# Reshaping a nanobody against 6-carboxy-5,6,7,8-tetrahydropterin synthase

The starting design is a nanobody that rests all three binding loops on 6-carboxy-5,6,7,8-tetrahydropterin synthase from Gemmatimonadota. CDR1 lies against target helices, CDR2 reaches a helix and a loop, and CDR3 lies mainly along strands. The structures here are computed rather than measured, so every effect on binding is a prediction.

Target: MAVSKEYLSFSAAHFITLAGHQCESLHGHNYRVGVTVAGGVDPECAFVVDFAVLKKILRPYVQAVDHRVILPTENPKLVLREEGDRLVVDYLSKERFVFPRSNCALLPITNTTAEMIAEYLAHRVREDLVKEGLSHLDELEIEIEESAGQSGYYRLRI

Starting design: QVQLQESGGGLVQAGGSLRLSCTASGRTFLIEGMGWFRQAPGKEREFVATVTWFGRRTDYADSVKGRFTISRDNAKNTVYLQMNSLKPEDTAVYYCAASKQAGVKGENWYDYWGQGTQVTVSS

In silico complex, binder last:
């Protein structure tokens, strides 16, 4: 089974909630996003998926979070309150952060861990590969690297 | 470029039901949520309901909770608004809208808008 792999990068701020009453301070990473697709080789083109197609699919998701604060809409300890052009983040019923709306990227995940960001991207990229007519592929893996040696992965069948 | 096409509006008697549909086309990978807003004559446009891209979260305005249900058909890129127990106060132009942000209710978070479909509820 042959493999096509592509990388993009973005910079973003985030925080995660931890066990009990712990919530991180806001901080950021220079993330790398790796996309690996495994499947049969296209007999005319001799590759699994054109790298240009992988970049085209991945780039909008990367751009949507780049230079933003990534916020999890499904976290049970957070309430995201819309106040005009601001987003107020309550942690355990107390105001913790306030951001301009334009600085936010709201993702439908429970925490902004590398693994959960990878899972989100994997589902979106798989849908886009299917829409591109590439539904005969076997597997997709997303890697989210927050720093050297610190990565989250998510793998799924196409 | 995302295009939204509404359908299903019309005239209905109080207590009746209607189902609105909205189909998204174009670069739909930009969308994290889809929803419905409505505007009655002389009033500001107001939030009605929203659903996230994968359909795992829905939110409703208090005025429609228990009567309206929003849902998605991922295969058709379509969102539906089932409106039951309709009241004359529900009379409005209903707009489909899509956002790049998940779980938002304020109209200023919504990047793409349909042209609207009229719903008229007679007493």
């Amino acid at each position: 089974m042959a493999v096509s792999k592509e990388y993009l990068s973005f910079s973003a701020a985030h925080f995660i909630t931890l066990a009990g009453h712990q919530c991180e301070s806001l901080h950021g990473h220079n993330y790398r996003v790796g996309v690996t697709v495994a499947g049969g080789v296209d007999p005319e083109c001799a590759f699994v998926v054109d790298f240009a197609v992988l970049k085209k699919i991945l780039r909008p998701y990367v751009q949507a979070v780049d230079h933003r604060v990534i916020l999890p809409t499904e976290n049970p300890k957070l309430v995201l309150r819309e106040e005009g052009d601001r987003l107020v983040v309550d942690y355990l019923s107390k105001e913790r952060f306030v951001f301009p709306r334009s600085n936010c990227a709201l993702l439908p995940i429970t925490n902004t861990t590398a693994e959960m960001i990878a899972e989100y991207l994997a589902h979106r990229v798989r849908e886009d590969l299917v829409k591109e007519g590439l539904s005969h592929l076997d597997e997709l893996e997303i890697e989210i690297e927050e720093s050297a040696g610190q990565s989250g992965y998510y793998r799924l069948r196409i | 470029q995302v295009q939204l096409q509404e359908s299903g509006g019309g005239l209905v008697q109080a207590g009746g039901s209607l189902r609105l549909s909205c189909t998204a086309s174009g670069r739909t990978f930009l969308i994290e949520g889809m929803g419905w807003f409505r505007q009655a004559p002389g009033k500001e446009r107001e939030f009605v309901a929203t659903v996230t891209w994968f359909g795992r979260r829905t939110d409703y305005a208090d005025s429609v909770k228990g009567r309206f249900t929003i849902s998605r058909d991922n295969a058709k890129n379509t969102v539906y608004l089932q409106m039951n127990s309709l009241k004359p106060e529900d009379t409005a132009v209903y707009y489909c809208a899509a956002s790049k942000q998940a779980g938002v209710k304020g109209e200023n978070w919504y990047d793409y808008w349909g042209q609207g479909t009229q719903v008229t509820v007679s007493s």

Residues are numbered sequentially along each chain, not by an antibody scheme.

## The helical face and the strands

Problem: The first candidate changes Glu32 to Ile in CDR1. What happens to binding?

Solution: The replacement is expected to reduce affinity greatly. Glu32 forms a salt bridge with target Arg124, and both hydrogen bonds to and rests against target Tyr120. Isoleucine can supply neither polar interaction, which may explain why the candidate has no reliable modeled pose. Glu32 stays.

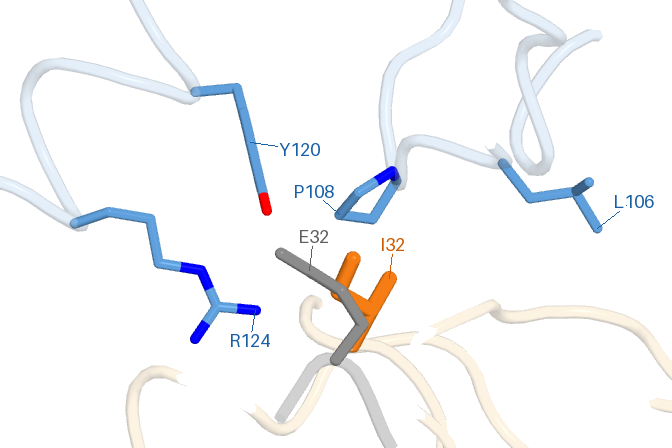
Glu32 to Ile, with the old side chain gray, the new one orange, and target residues including Tyr120 and Arg124 blue. Here and below, any dashes link polar atoms that lie close in one sampled model; a bond that most other predictions lack is treated as absent in the text.

Problem: What follows from changing Gln101 to Asn in CDR3?

Solution: This candidate is expected to be a much stronger binder and becomes the working design. Glutamine hydrogen bonds to the backbone of target Cys104 and Leu106. Asparagine, one methylene shorter, keeps only the bond and packing with Leu106. Elsewhere, binder Trp109 gains contact with target Cys104, while binder Arg57 loses its packing against target Glu74. The shorter amide may let CDR3 settle better against the strand.

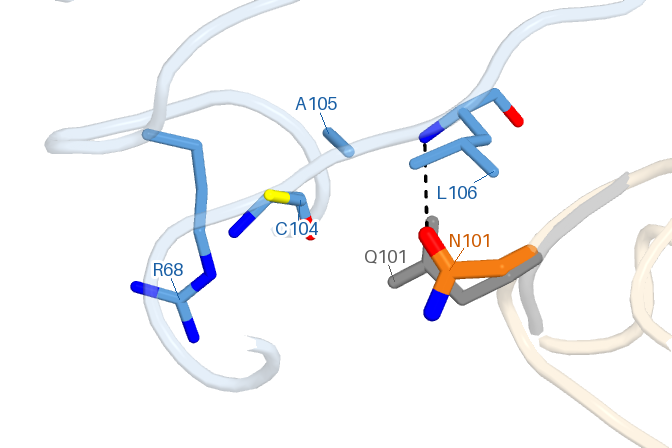
Gln101 to Asn beside target Cys104, Ala105 and Leu106.

Problem: Also in CDR3, how does Val104 to Asn fare?

Solution: A much weaker binder is expected, so valine is retained. Val104 leans against target Glu82, whereas the asparagine candidate cannot be placed with confidence. A polar amide may be a poor substitute for that small nonpolar surface.

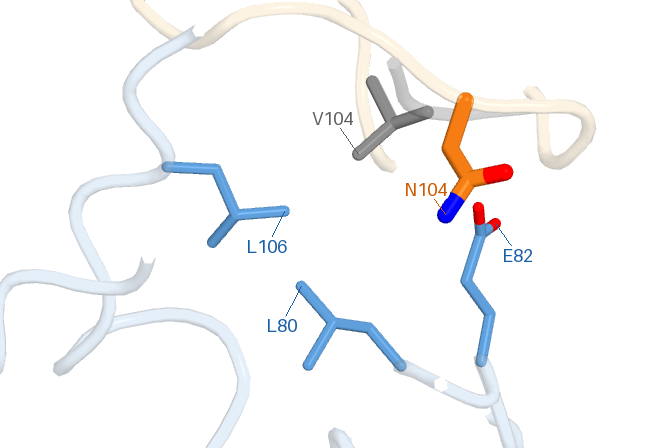
Val104 to Asn, laid onto the earlier design's pose, near target Leu80, Glu82 and Leu106.

Problem: In CDR1, what is the effect of Leu30 to Pro?

Solution: Proline is expected to enhance affinity and is carried forward. Leucine only grazes target Pro60, while proline nestles against Pro60, Tyr61 and Ala64 on that helix. Its compact ring seems to suit this nonpolar patch, and its restricted backbone may also steady the loop.

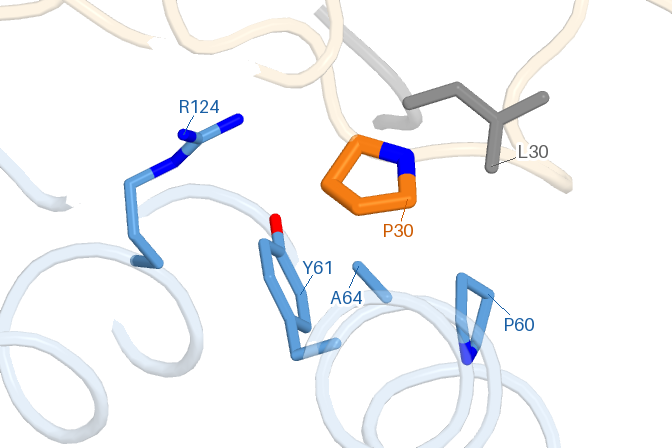
Leu30 to Pro with target Pro60, Tyr61 and Ala64.

Problem: Suppose CDR3 changes Ala102 to Thr. How does the candidate compare?

Solution: It is expected to be a far weaker binder, and alanine stays. Ala102 makes a backbone-to-backbone hydrogen bond with target Leu106 and touches target Pro108. No dependable pose emerges with threonine, whose branched side chain may crowd a spot where the two backbones must approach closely.

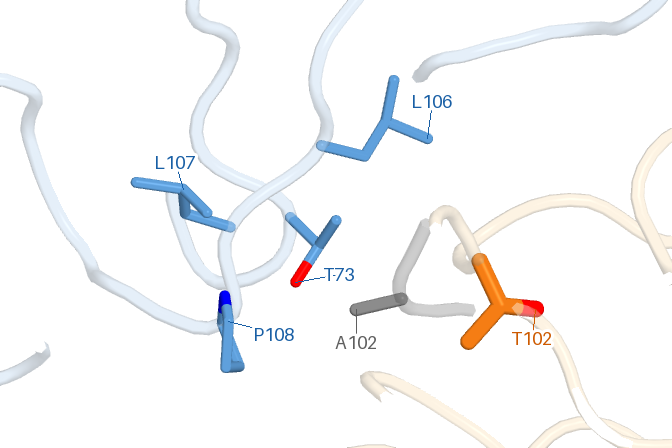
Ala102 to Thr near target Leu106, Leu107 and Pro108.

Problem: What does Phe29 to Thr do in CDR1?

Solution: The replacement is expected to enhance affinity, and it joins the working design. Phe29 lies against target Pro60 and Tyr61 in the starting design, but in the design carrying Pro30 it only brushes Pro60. Threonine contacts both again. A smaller side chain probably fits the altered loop better, so a residue is best judged among its current neighbors.

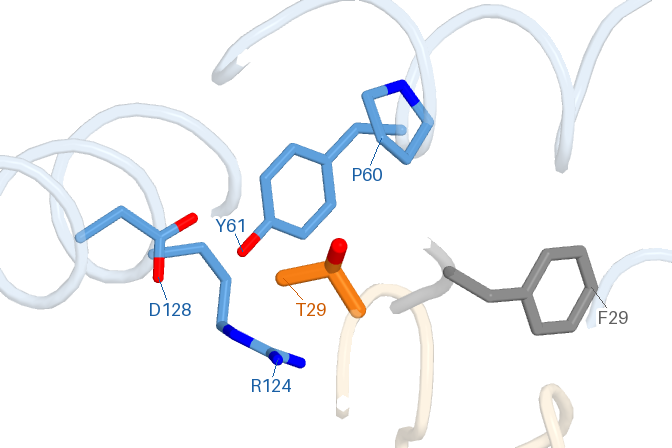
Phe29 to Thr beside target Pro60 and Tyr61.

## The helix around target Arg124

Problem: A candidate changes Glu32 to Leu in CDR1. What is the prediction?

Solution: Leucine is expected to reduce affinity sharply and is not adopted. Glutamate's links to target Tyr120 and Arg124 disappear, and the nanobody takes a different pose, with Leu32 against target Leu106. That nonpolar contact apparently cannot make up for the lost polar pairing.

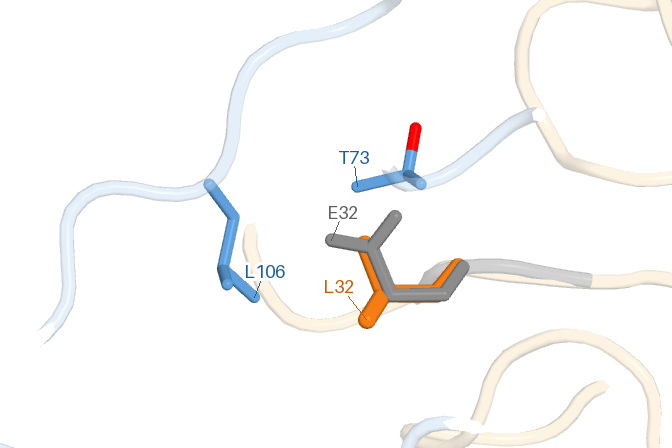
Glu32 to Leu, with the old binder laid onto the new pose, near target Thr73 and Leu106.

Problem: In CDR2, how does Trp53 to Tyr affect binding?

Solution: A stronger binder is expected, and Tyr53 enters the working design. Both rings lie against target Arg124 and Glu127, although tyrosine gives up tryptophan's hydrogen bond to Glu127. Binder Glu32 now also touches target Pro108, and the backbone of binder Asn74, in the framework, hydrogen bonds to target Lys131. The smaller ring may allow a closer fit across the interface.

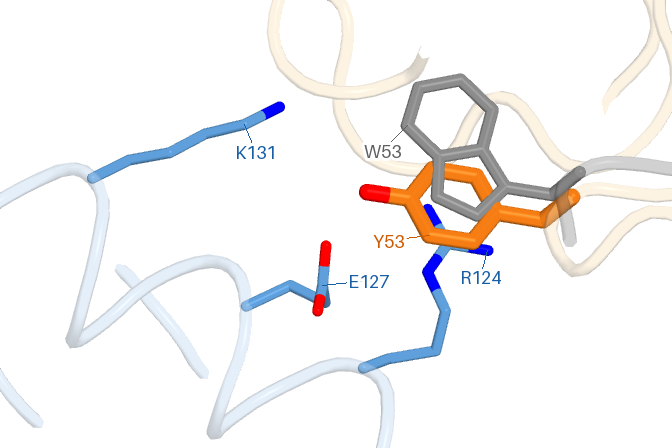
Trp53 to Tyr with target Arg124, Glu127 and Lys131.

## The strands under CDR3

Problem: What happens on changing Asn101 to Trp in CDR3?

Solution: The candidate is expected to be a much weaker binder, so Asn101 remains. Asparagine sits against target Leu106 and hydrogen bonds to its backbone, while tryptophan yields no trustworthy pose. Together with the glutamine result, this suggests a site with little spare room.

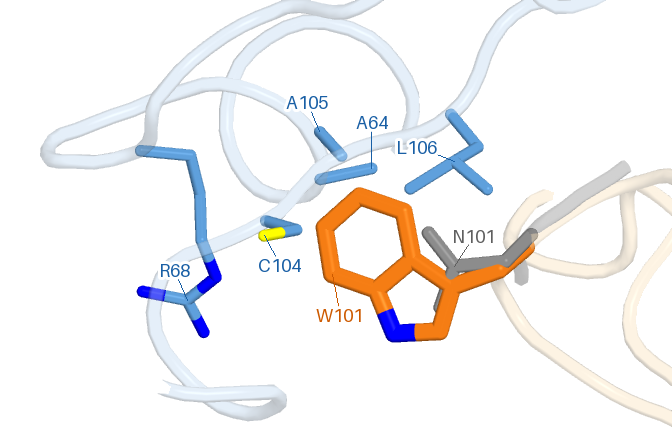
Asn101 to Trp, laid onto the earlier design's pose, near target Arg68, Cys104 and Leu106.

Problem: One position along, what comes of Ala102 to Trp?

Solution: This replacement is expected to reduce affinity severely, and the working design is unchanged. Alanine fits beside target Pro108 while its backbone bonds to target Leu106, but the tryptophan candidate has no convincing placement. As with threonine, crowding is the likely cause.

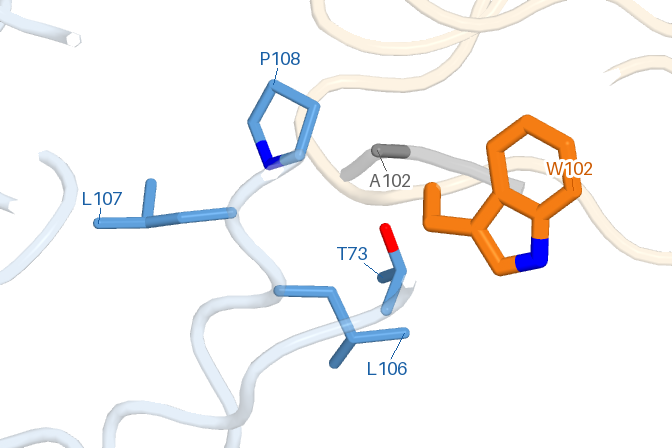
Ala102 to Trp near target Thr73, Leu106 and Pro108.

Problem: Further along CDR3, how does Trp109 to Gln fare?

Solution: A far weaker binder is expected, so tryptophan stays. Trp109 hydrogen bonds to target Glu82 and spreads across the target's Glu82, Leu87, Arg101, Cys104 and Leu106. With glutamine the pose becomes uncertain. An amide can donate a hydrogen bond, but it probably cannot replace the broad nonpolar face of the indole ring.

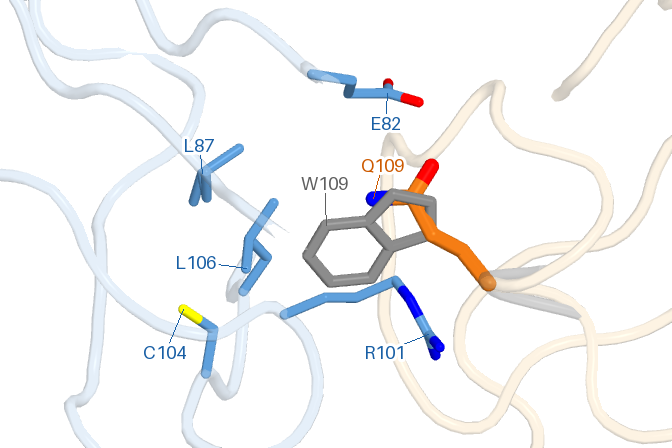
Trp109 to Gln, laid onto the earlier design's pose, among target Glu82, Leu87, Arg101, Cys104 and Leu106.

## Around the target's charged side chains

Problem: In CDR1, what is the effect of Glu32 to Gln?

Solution: Glutamine is expected to reduce affinity greatly, and Glu32 is kept. The amide still contacts target Tyr120 and hydrogen bonds to both it and target Arg124, but the salt bridge and the contact with target Pro108 are gone. Since the two side chains are nearly the same shape, the negative charge seems decisive, which also fits the isoleucine and leucine results.

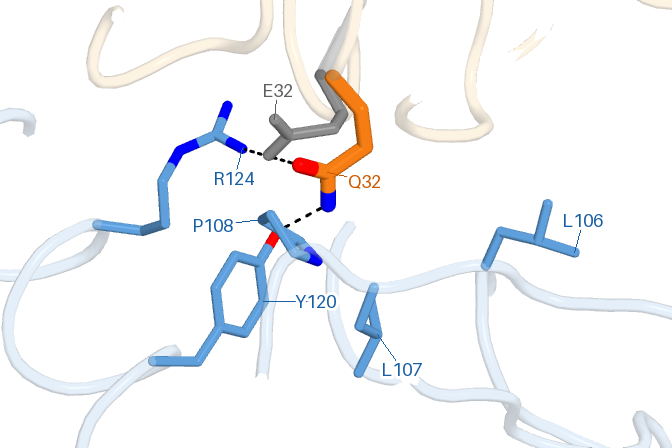
Glu32 to Gln with target Pro108, Tyr120 and Arg124.

Problem: A candidate changes Arg57 to Ser in CDR2. How does it compare?

Solution: Affinity is expected to stay about the same, and the working design keeps arginine. Arg57 hydrogen bonds to the backbone of target Thr73 and lies against target Glu74, forming a salt bridge. Serine scarcely reaches Glu74. The contacts do not explain this tolerance, though a salt bridge can yield little once the cost of displacing water is paid.

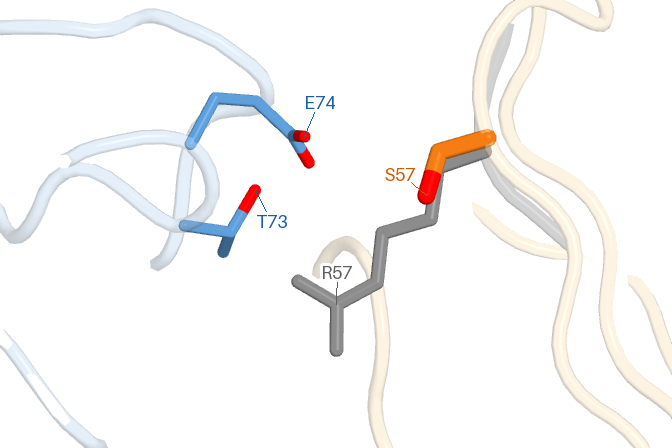
Arg57 to Ser beside target Thr73 and Glu74.

Problem: Also in CDR2, what does Tyr53 to His do?

Solution: The candidate is expected to be a comparable binder, and Tyr53 stays. Histidine preserves the packing against target Arg124 and Glu127 and adds a hydrogen bond to Glu127. However, binder Thr29 loses contact with target Pro60, and binder Asn74 loses its bond to target Lys131. The gain and losses may roughly cancel.

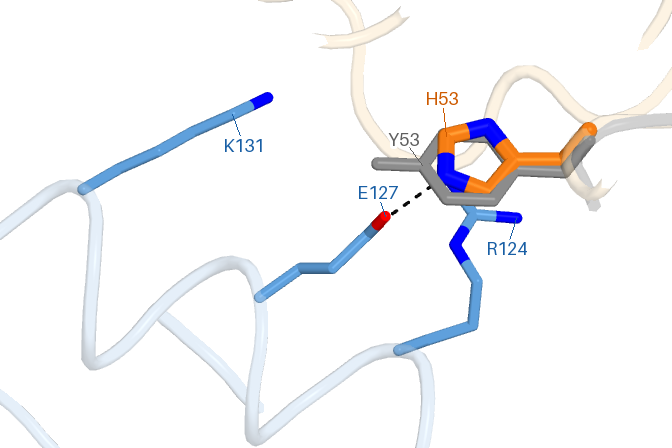
Tyr53 to His with target Arg124, Glu127 and Lys131.

Problem: In CDR3, what follows from Val104 to Asp?

Solution: Aspartate is expected to reduce affinity steeply and is set aside. Valine now makes only glancing contact with target Glu82 and Leu106, yet the candidate has no reliable pose. Repulsion from Glu82 may contribute, but neutral asparagine also fares badly, so a need for a nonpolar side chain, or an effect on loop shape, better fits both results.

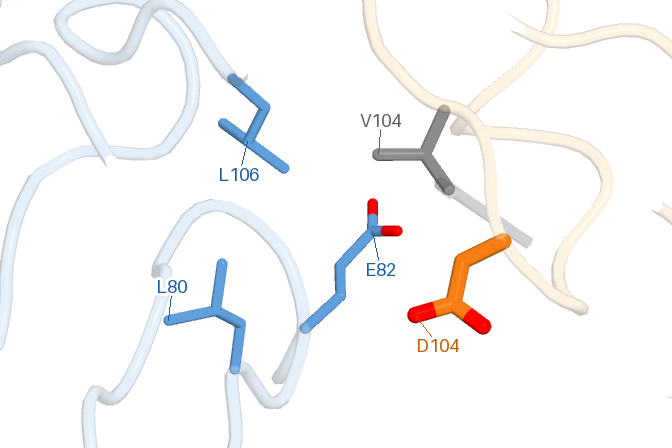
Val104 to Asp, laid onto the earlier design's pose, near target Leu80, Glu82 and Leu106.

Problem: How does Tyr53 to Thr fare in CDR2?

Solution: This candidate is expected to be a weaker binder, so tyrosine remains. Tyr53 rests on target Arg124 and Glu127, whereas threonine makes no lasting contact. CDR1 suffers too: Thr29 leaves target Pro60, Ile31 loses its backbone hydrogen bond to target Arg124, and Glu32 leaves target Pro108. A ring at position 53 may help seat the neighboring loop.

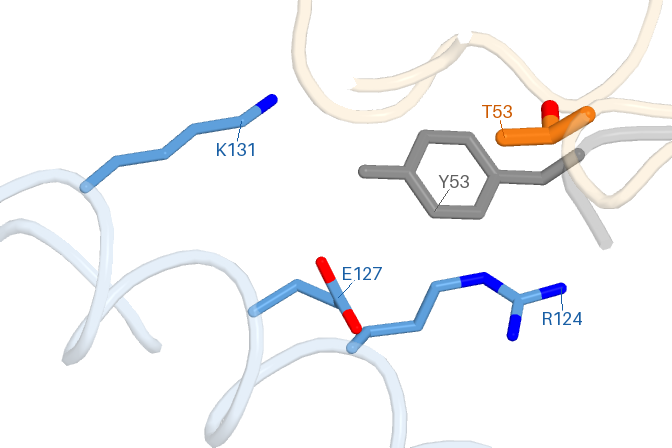
Tyr53 to Thr with target Arg124, Glu127 and Lys131.

## The whole interface

The best design combines Phe29 to Thr, Leu30 to Pro, Trp53 to Tyr and Gln101 to Asn. It is expected to be a much stronger binder than the starting design, and its interface is modeled with confidence.

Final design: QVQLQESGGGLVQAGGSLRLSCTASGRTTPIEGMGWFRQAPGKEREFVATVTYFGRRTDYADSVKGRFTISRDNAKNTVYLQMNSLKPEDTAVYYCAASKNAGVKGENWYDYWGQGTQVTVSS

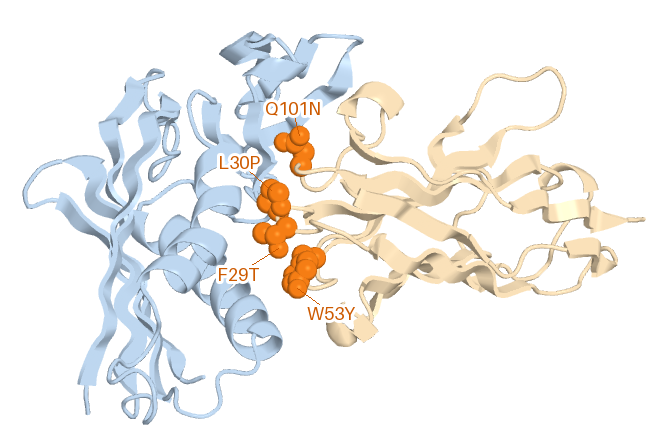
The final complex, with the target pale blue, the binder pale orange, and side chains that differ from the start as orange spheres.

On the helical face, the predictions favor a negatively charged glutamate at binder position 32, paired with target Arg124 and Tyr120. They also favor compact Thr29 and Pro30 against the patch around target Pro60 and Tyr61, and a modest aromatic ring, tyrosine or histidine, at binder position 53. Binder position 57 tolerates serine despite losing its salt bridge.

Along the strands, the favored binder has a short amide at 101 and a small alanine at 102, both bonded to the backbone of target Leu106, together with nonpolar valine at 104 and a broad tryptophan at 109. The predictions argue against neutralizing position 32, removing the ring at 53 or 109, adding bulk at 101 or 102, and placing asparagine or aspartate at 104.